Researcher: The binder covers strands, helices and loops on a type II toxin-antitoxin system HicB family antitoxin, a surface mixing aromatic and charged side chains.

The target: MAEKILVYPVILKQEAHDVFVTIPDIDGGYTQGDNVEDAIRMAQDAMGNLLEDVDGKDYPQASNPNDLKLQDDENLVYVAINIDDFKRRYSKTVRTNVTIPKALKEKAKQEHINLSRVLTDALYEVMR

The starting 66-residue minibinder: DEIEKLVKKLIKSGEFSKFLKAFRKYLRSLPRSSKRAREAFKRFNRILQIYLEFKEKEEEEEEEEQ

Predicted starting complex, target first:
């Protein structure tokens, strides 16, 4: 199954204790992280949350980096997100009944394992 | 409205940066791909949008009439 990867230029501004994120091509495309690694992850989440309702034909065009004006304290990076994977992870959920061995269920509860998340991830992997 | 009042209060008290750091720590504590994590990220983005609007409005208030 084909998956859509979106890539946007992202402007990172290093501040005293954090990194501010601007995604110029996405309305409301702002976030913040503790450092560059965290800021990039936060940018991916912002892209996913802000674009989840956009039709596949209407995703914003990525700007040419040469058209973006950077200040001295700003760096530009490209950030990619698999938007189809993001949408699947946050789709509406439904209740379904499953039966698993009792000992396995009790051990999973003891270890604080989220059964629904594990099942969901496993199903996505099988249906890949 | 309620989030906007909180953000403005935190900015005026000088606690906004500390609040954002706590919020990011909360975000990292949530299970990946959870509904709660998605909702929390949306609130975080809303908070930052309000902050930017507040800064832009503050710059204009020096000349703005009520």
């Amino acid at each position: 199954m084909a998956e859509k990867i979106l890539v946007y230029p992202v402007i990172l501004k290093q501040e005293a204790h954090d990194v501010f994120v601007t995604i110029p091509d996405i309305d409301g495309g702002y976030t913040q992280g503790d450092n560059v690694e965290d800021a990039i992850r936060m940018a991916q989440d912002a892209m996913g949350n802000l674009l989840e309702d956009v039709d596949g034909k209407d995703y914003p065009q990525a700007s040419n980096p040469n058209d973006l004006k950077l200040q001295d304290d700003e760096n530009l990076v490209y950030v990619a997100i698999n938007i189809d994977d993001f949408k699947r992870r946050y789709s509406k959920t439904v209740r379904t009944n499953v039966t698993i061995p009792k000992a396995l269920k009790e051990k999973a509860k003891q270890e604080h394992i989220n059964l629904s998340r594990v099942l969901t991830d496993a199903l996505y992997e099988v249906m890949r | 409205d309620e989030i906007e009042k909180l953000v403005k209060k935190l900015i005026k008290s000088g606690e906004f940066s500390k609040f954002l750091k706590a919020f990011r720590k909360y975000l990292r504590s949530l299970p990946r791909s959870s509904k709660r994590a998605r909702e929390a990220f949306k609130r975080f983005n809303r908070i930052l949008q309000i902050y930017l609007e507040f800064k832009e409005k503050e710059e204009e208030e020096e000349e703005e009439e009520q």

Modeller: Every structure and effect here is a computed prediction, with no binding measurements behind it.

Researcher: Binder Leu27 grazes target Met42, and binder Phe44 rests on target Thr31 and Gln32. Can Leu27Lys/Phe44Ala out-bind the start?

Modeller: No, it is predicted to fall short, with no reliable placement. Lost hydrophobic bulk at either position could explain that. The start remains our template, the best design so far.

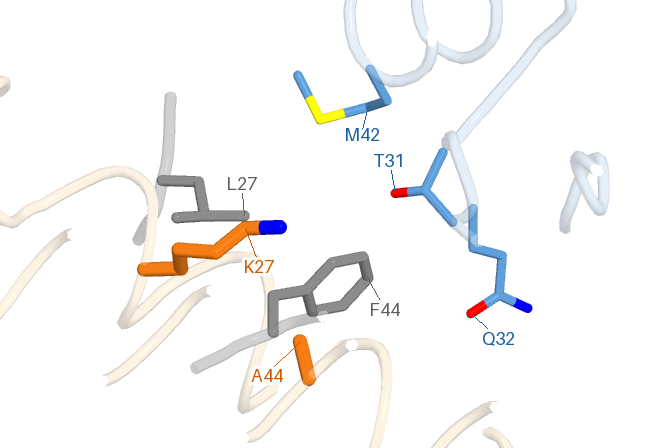
Leu27Lys/Phe44Ala near target Thr31, Gln32 and Met42, with old side chains gray, new ones orange and target residues blue. Each close-up shows one of several predicted models, with close polar atoms joined by dashes; a bond that most other predictions lack is treated as absent in the text.

Researcher: Leu52, in the binder's third helix, lies against target Phe20 and Tyr30. Does Leu52Met push affinity up or down?

Modeller: Up, in the prediction, making this the template. Methionine touches the same rings, and its flexibility may fit them better.

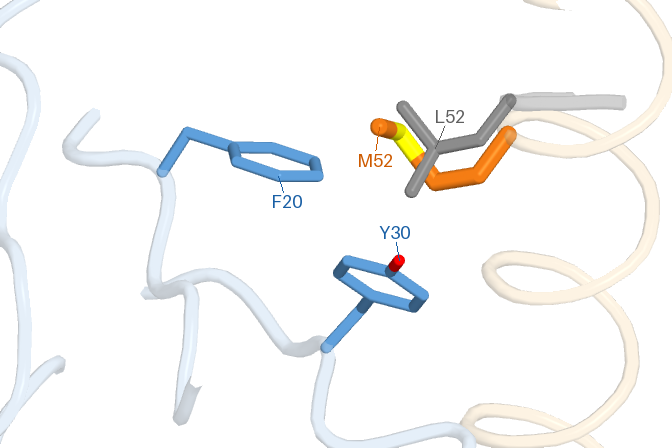
Leu52Met beside target Phe20 and Tyr30.

Researcher: What verdict would you give Ser17Ile/Met52Glu, replacing that methionine and a second-helix serine that brushes target Asp18?

Modeller: Very unfavourable; predicted binding drops sharply, and no dependable pose emerges. A charge against aromatic rings is probably costly, though isoleucine may contribute.

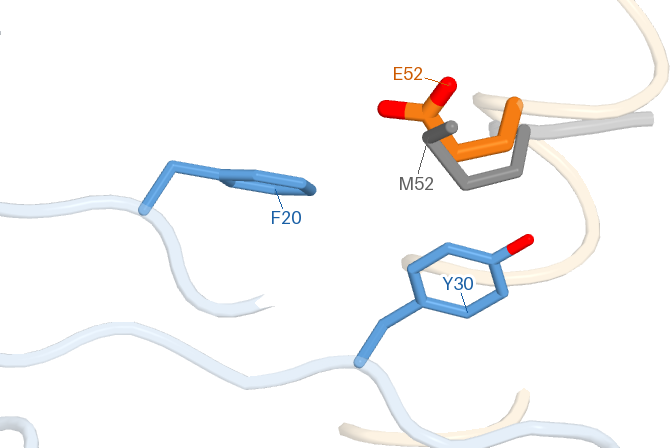
Met52Glu beside target Phe20 and Tyr30.

Researcher: In the binder's loop, Arg32 pairs with target Asp45, sits near Arg89 and hydrogen-bonds through its backbone to Tyr90, which binder Ser34 grazes. Third-helix Asn45 skims target Tyr30, Thr31, Ala46, Asn49 and Leu50. Does Arg32Leu/Ser34Tyr/Asn45Met attach better?

Modeller: No, about as before in the model, so the template stays. Leucine keeps the backbone bond, tyrosine reaches target Arg117, and methionine meets target Ala46 and Leu50. These gains may offset the lost salt bridge.

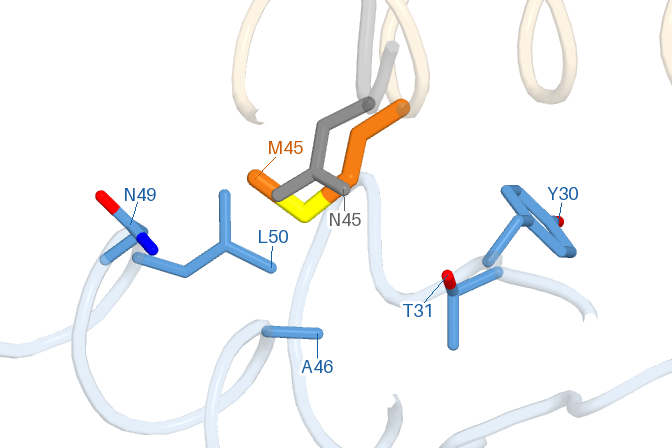
Asn45Met among target Tyr30, Ala46, Asn49 and Leu50.

Researcher: Binder Phe41 leans on target Met42 and Asp45. Can Phe41Arg/Asn45Tyr, also replacing that loosely engaged asparagine, out-bind the template?

Modeller: Yes, it is predicted to, and both replacements carry forward. The pose shifts, and arginine rests on target Asn49. Tyrosine hydrogen-bonds to that residue and nestles against target Thr31, Ala46 and Leu50. It plausibly fills vacant space, but this round cannot separate the two replacements.

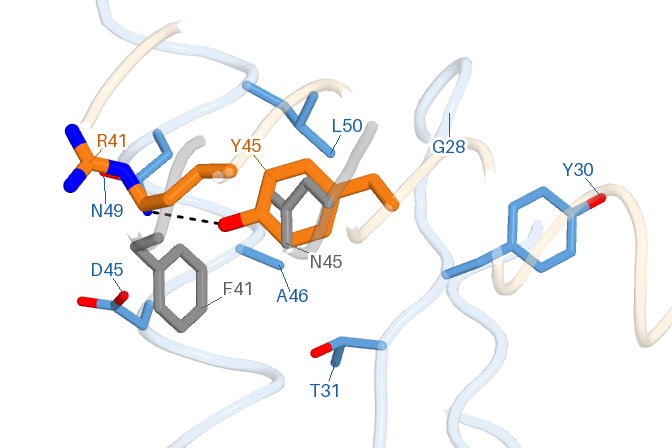
Phe41Arg/Asn45Tyr near target Thr31, Asp45, Ala46, Asn49 and Leu50.

Researcher: Along the binder's third helix, Phe44 touches target Thr31; Leu48 covers target Phe20 and Tyr30 through Gln32; Glu59 bonds with target Lys13 and Gln71. Which way does Phe44His/Leu48Asp/Glu59Lys push affinity?

Modeller: Far down, by prediction, leaving no credible pose. Burying aspartate and facing lysine with lysine are both plausible penalties.

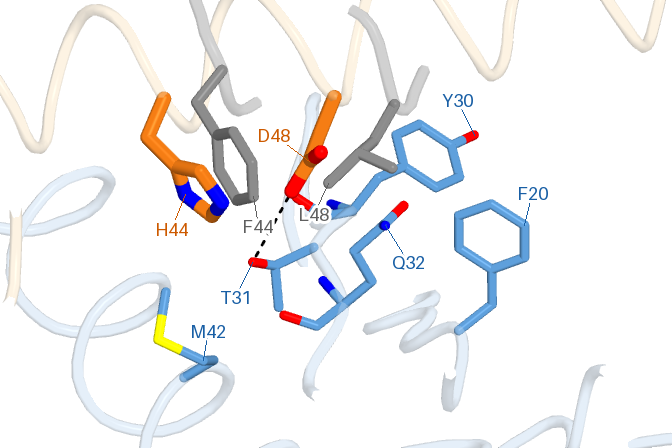
Phe44His/Leu48Asp near target Phe20, Tyr30, Thr31 and Gln32.

Researcher: Binder Leu20 contacts target Phe20 and Gln32. Binder Arg38 pairs with target Glu52, bonds to the backbone of Tyr90 and Ser91, and touches Lys92. Your verdict on Leu20Tyr/Arg38Tyr?

Modeller: Strongly unfavourable; modelled binding plunges, and the placement is uncertain. Tyrosine cannot reproduce arginine's salt bridge and may crowd leucine's site.

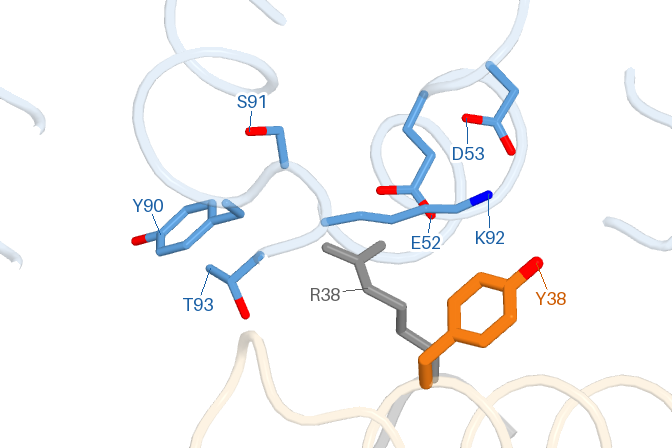
Arg38Tyr, laid onto the earlier pose, near target Glu52, Tyr90, Ser91 and Lys92.

Researcher: Binder Ser17 now hydrogen-bonds to target Asp18. After Ser17Arg, does the binder attach better?

Modeller: No, it is expected to attach far less well. Arginine pairs with target Glu15 instead, while binder Leu20 and Phe44 lose their packing on target Phe20 and Thr31. The new bridge may pull the interface out of register.

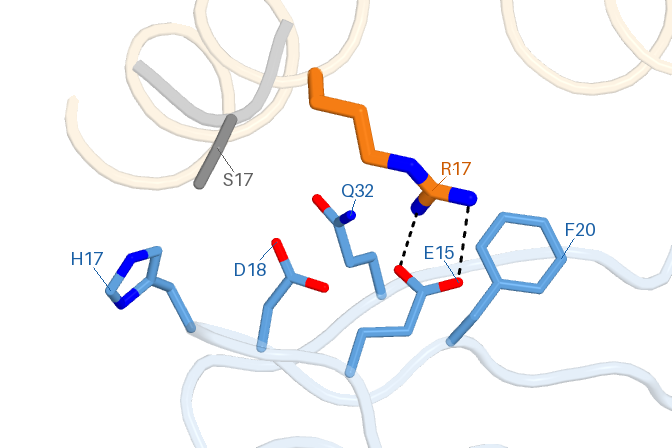
Ser17Arg near target Glu15, His17 and Asp18.

Researcher: Binder Ser33 grazes target Tyr90, while binder Arg38 and Glu59 pair with target Glu52 and Lys13. Can Ser33Thr/Arg38Gln/Glu59Ser out-bind the template?

Modeller: No, its computed binding falls short. Threonine settles on target Tyr90, but glutamine and serine find no lasting partners. The lost bridges probably outweigh that gain.

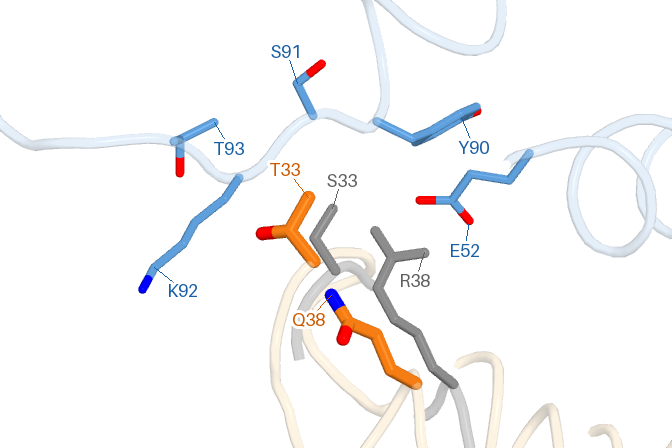
Ser33Thr/Arg38Gln near target Glu52, Tyr90 and Lys92.

Researcher: Binder Tyr45 sits among target Thr31, Ala46, Asn49 and Leu50. Does Tyr45Trp move affinity up or down?

Modeller: Steeply down, the prediction says, with no trustworthy pose. Tryptophan is probably too bulky here, and it lacks tyrosine's hydroxyl.

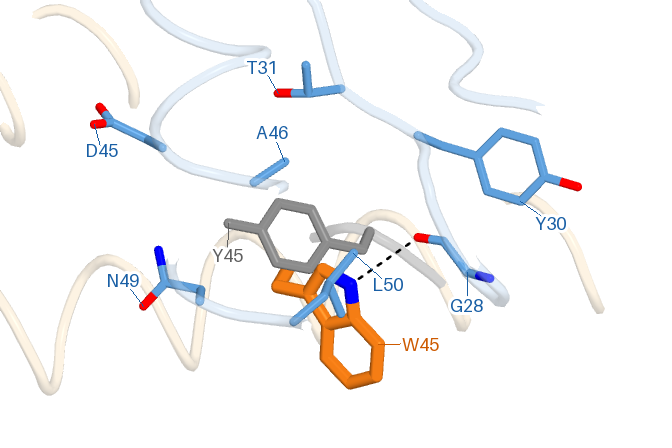
Tyr45Trp among target Thr31, Ala46, Asn49 and Leu50.

Researcher: Arg24, in the binder's second helix, hydrogen-bonds to target Gln32 and pairs with Asp34 and Asp38. What is the verdict on Arg24Lys?

Modeller: Favourable; predicted binding rises, and lysine joins the template. It keeps the same partners, so the contacts don't explain the gain.

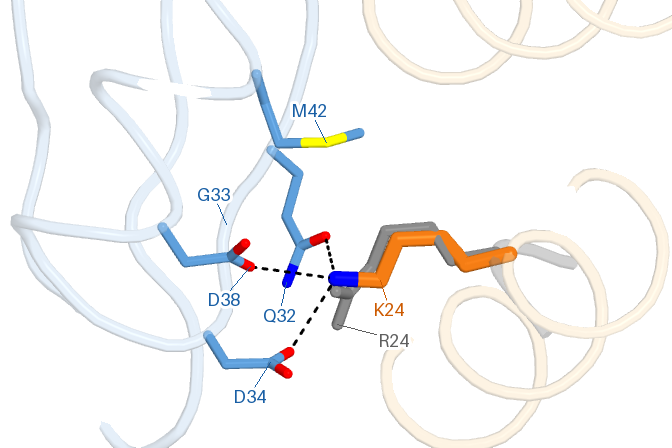
Arg24Lys near target Gln32, Asp34 and Asp38.

Researcher: Binder Ser17 still bonds to target Asp18, binder Leu48 covers the target strands around Phe20 and Tyr30, and binder Glu58 has no stable partner. Does Ser17Arg/Leu48Ile/Glu58Leu attach better?

Modeller: Yes, it is modelled to attach better and becomes the template. Arginine now pairs with target Asp18 and rests on His17, isoleucine keeps its predecessor's contacts, and binder Leu58 stays free. Ser17Arg alone hurt earlier, so its effect seems to depend on the surrounding sequence; no single replacement earns the credit.

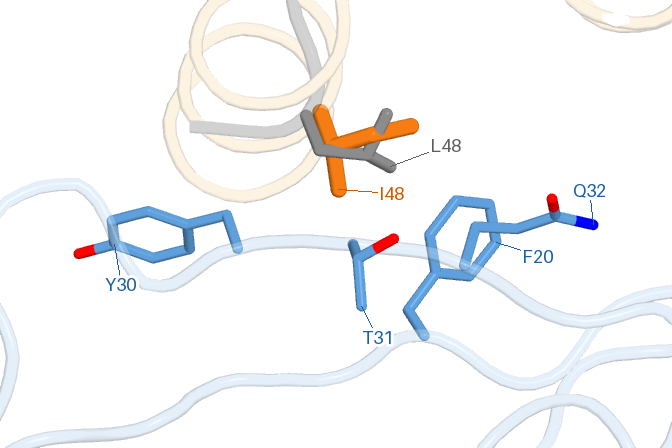
Leu48Ile against target Phe20, Tyr30, Thr31 and Gln32.

Researcher: Lys9, in the binder's first helix, makes no lasting target contact. Can Lys9Ala out-bind the template?

Modeller: No, it ties in the prediction and is dropped. Alanine is equally unengaged, which probably explains the tie.

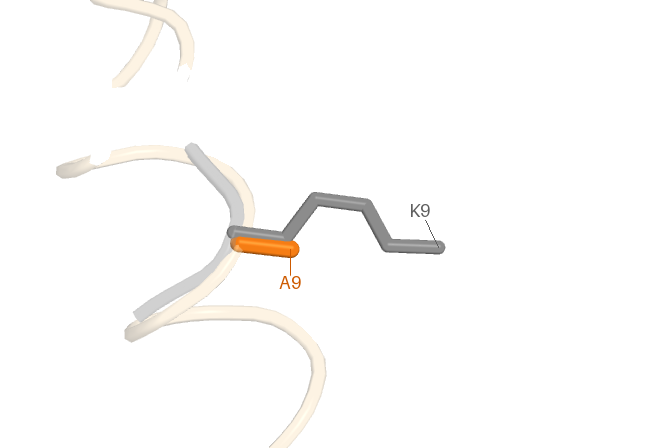
Lys9Ala, with no target residue close enough to draw.

Researcher: Gln49, in the binder's third helix, lies on target Tyr30. Does Gln49Val send affinity up or down?

Modeller: Down a long way, as computed. Valine touches target Gly28 and Tyr30, but binder Tyr45 loses that ring and binder Arg32 loses its bond to target Asn49. The branched side chain may disturb the neighbouring fit.

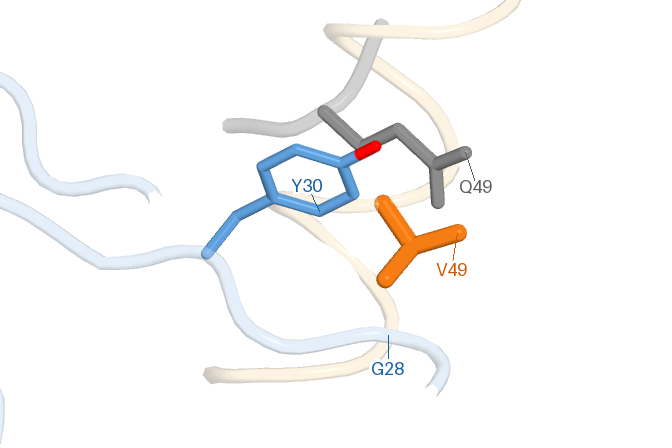
Gln49Val beside target Gly28 and Tyr30.

Researcher: Binder Tyr45 spans target Tyr30, Thr31, Ala46 and Leu50 and bonds to Asn49. How would you judge Tyr45Leu?

Modeller: Very unfavourable; expected binding falls heavily. Leucine keeps the packing on the target helix but loses the strand and the hydrogen bond. It appears too short to link both surfaces.

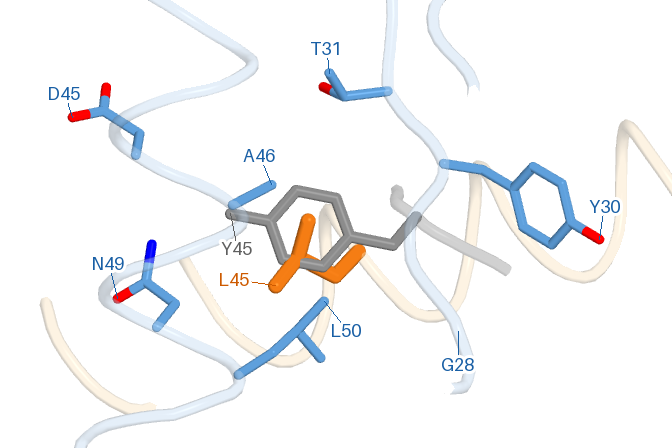
Tyr45Leu among target Tyr30, Thr31, Ala46, Asn49 and Leu50.

Researcher: Arg38Gly/Tyr45Met replaces that same tyrosine and the arginine holding target Glu52, Tyr90 and Lys92. Does the binder attach better?

Modeller: No, less well, by prediction. Glycine only grazes target Asn49, while methionine reaches target Tyr30, Ala46 and Leu50 without a hydrogen bond. Lost polar contacts at either position could be responsible.

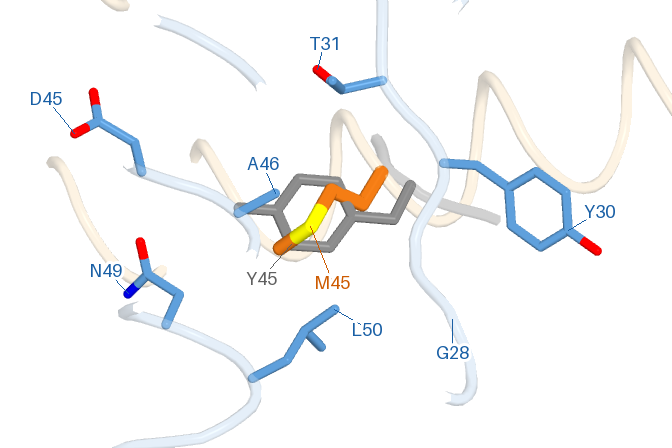
Tyr45Met among target Tyr30, Ala46, Asn49 and Leu50.

Researcher: Binder Lys5 and Glu60, in the first and third helices, have no steady hold on the target. Can Lys5Arg/Glu60Lys out-bind the template?

Modeller: No, the model gives a tie, and the template stands. Neither newcomer engages the target, so even the charge reversal seems to matter little.

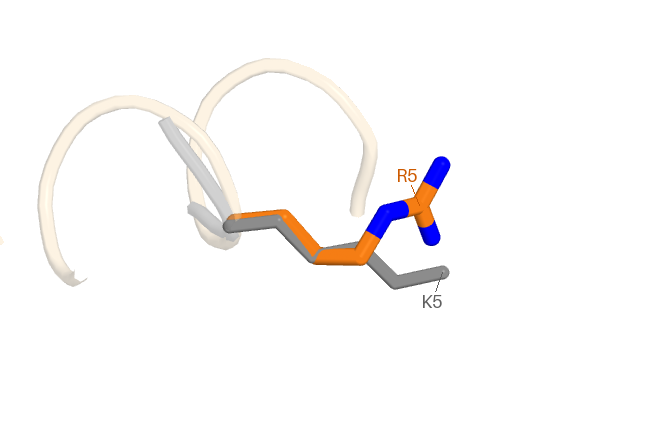
Lys5Arg, with no target residue near enough to show.

Researcher: Binder Arg17 holds target His17 and Asp18; binder Ser33 bonds to the backbone of target Tyr90; binder Tyr51 bonds to target Glu15 and touches Phe20. Where does Arg17Tyr/Ser33Met/Tyr51Asp push affinity?

Modeller: Sharply down, in the prediction. The new tyrosine keeps only target His17, methionine meets target Tyr90 and Tyr124, and aspartate scarcely reaches target Phe20, which binder Ile48 also releases. Likely costs include the lost salt bridge, thinner packing and an acid near target Glu15.

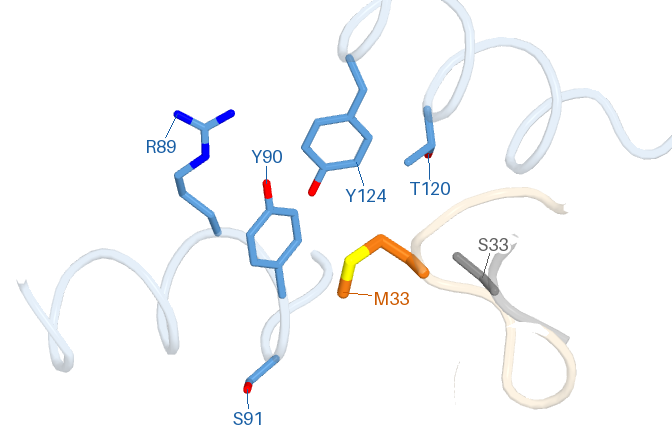
Ser33Met near target Tyr90 and Tyr124.

Researcher: Binder Ala22 and Lys57, in the second and third helices, lack lasting target partners. Your verdict on Ala22Lys/Lys57Glu?

Modeller: Neutral; predicted binding is flat, presumably because both positions remain out of contact. Neither replacement is kept.

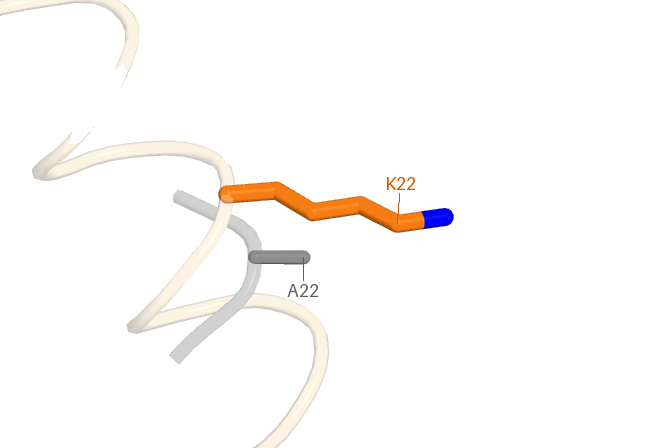
Ala22Lys, with no target residue within drawing range.

Researcher: Which design is best overall?

Modeller: The one carrying Ser17Arg/Arg24Lys/Phe41Arg/Asn45Tyr/Leu48Ile/Leu52Met/Glu58Leu. It is predicted to bind far better than the start, with a confidently modelled interface.

Its sequence: DEIEKLVKKLIKSGEFRKFLKAFKKYLRSLPRSSKRAREARKRFYRIIQIYMEFKEKLEEEEEEEQ

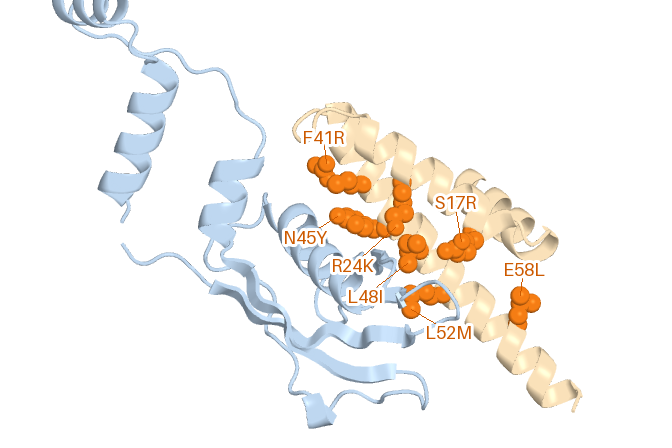
The final complex, with the target pale blue, the binder pale orange and side chains that differ from the start as orange spheres.

Researcher: What does this target want from a binder?

Modeller: The predictions favour an uncharged third-helix patch over target Phe20, Tyr30, Thr31 and Gln32, made of binder Phe44, Tyr45, Ile48, Gln49, Tyr51 and Met52. Single replacements give the clearest evidence: tyrosine at 45, linking a target strand and helix, is preferred to tryptophan or leucine, glutamine at 49 to valine, and methionine at 52 to leucine.

Around that patch, they favour positive side chains facing target acids: binder Lys24 with Asp34, Arg32 with Asp45, Arg38 with Glu52 and Lys55 with Glu15. Binder Arg17 with target Asp18 suits only some sequence contexts.

They disfavour acids at binder positions 48, 51 and 52 and the removal of Arg38, although those lessons come from combined replacements. Changes confined to positions outside the interface leave predicted binding about level, and a new contact appears to be a poor trade when it disturbs the central packing.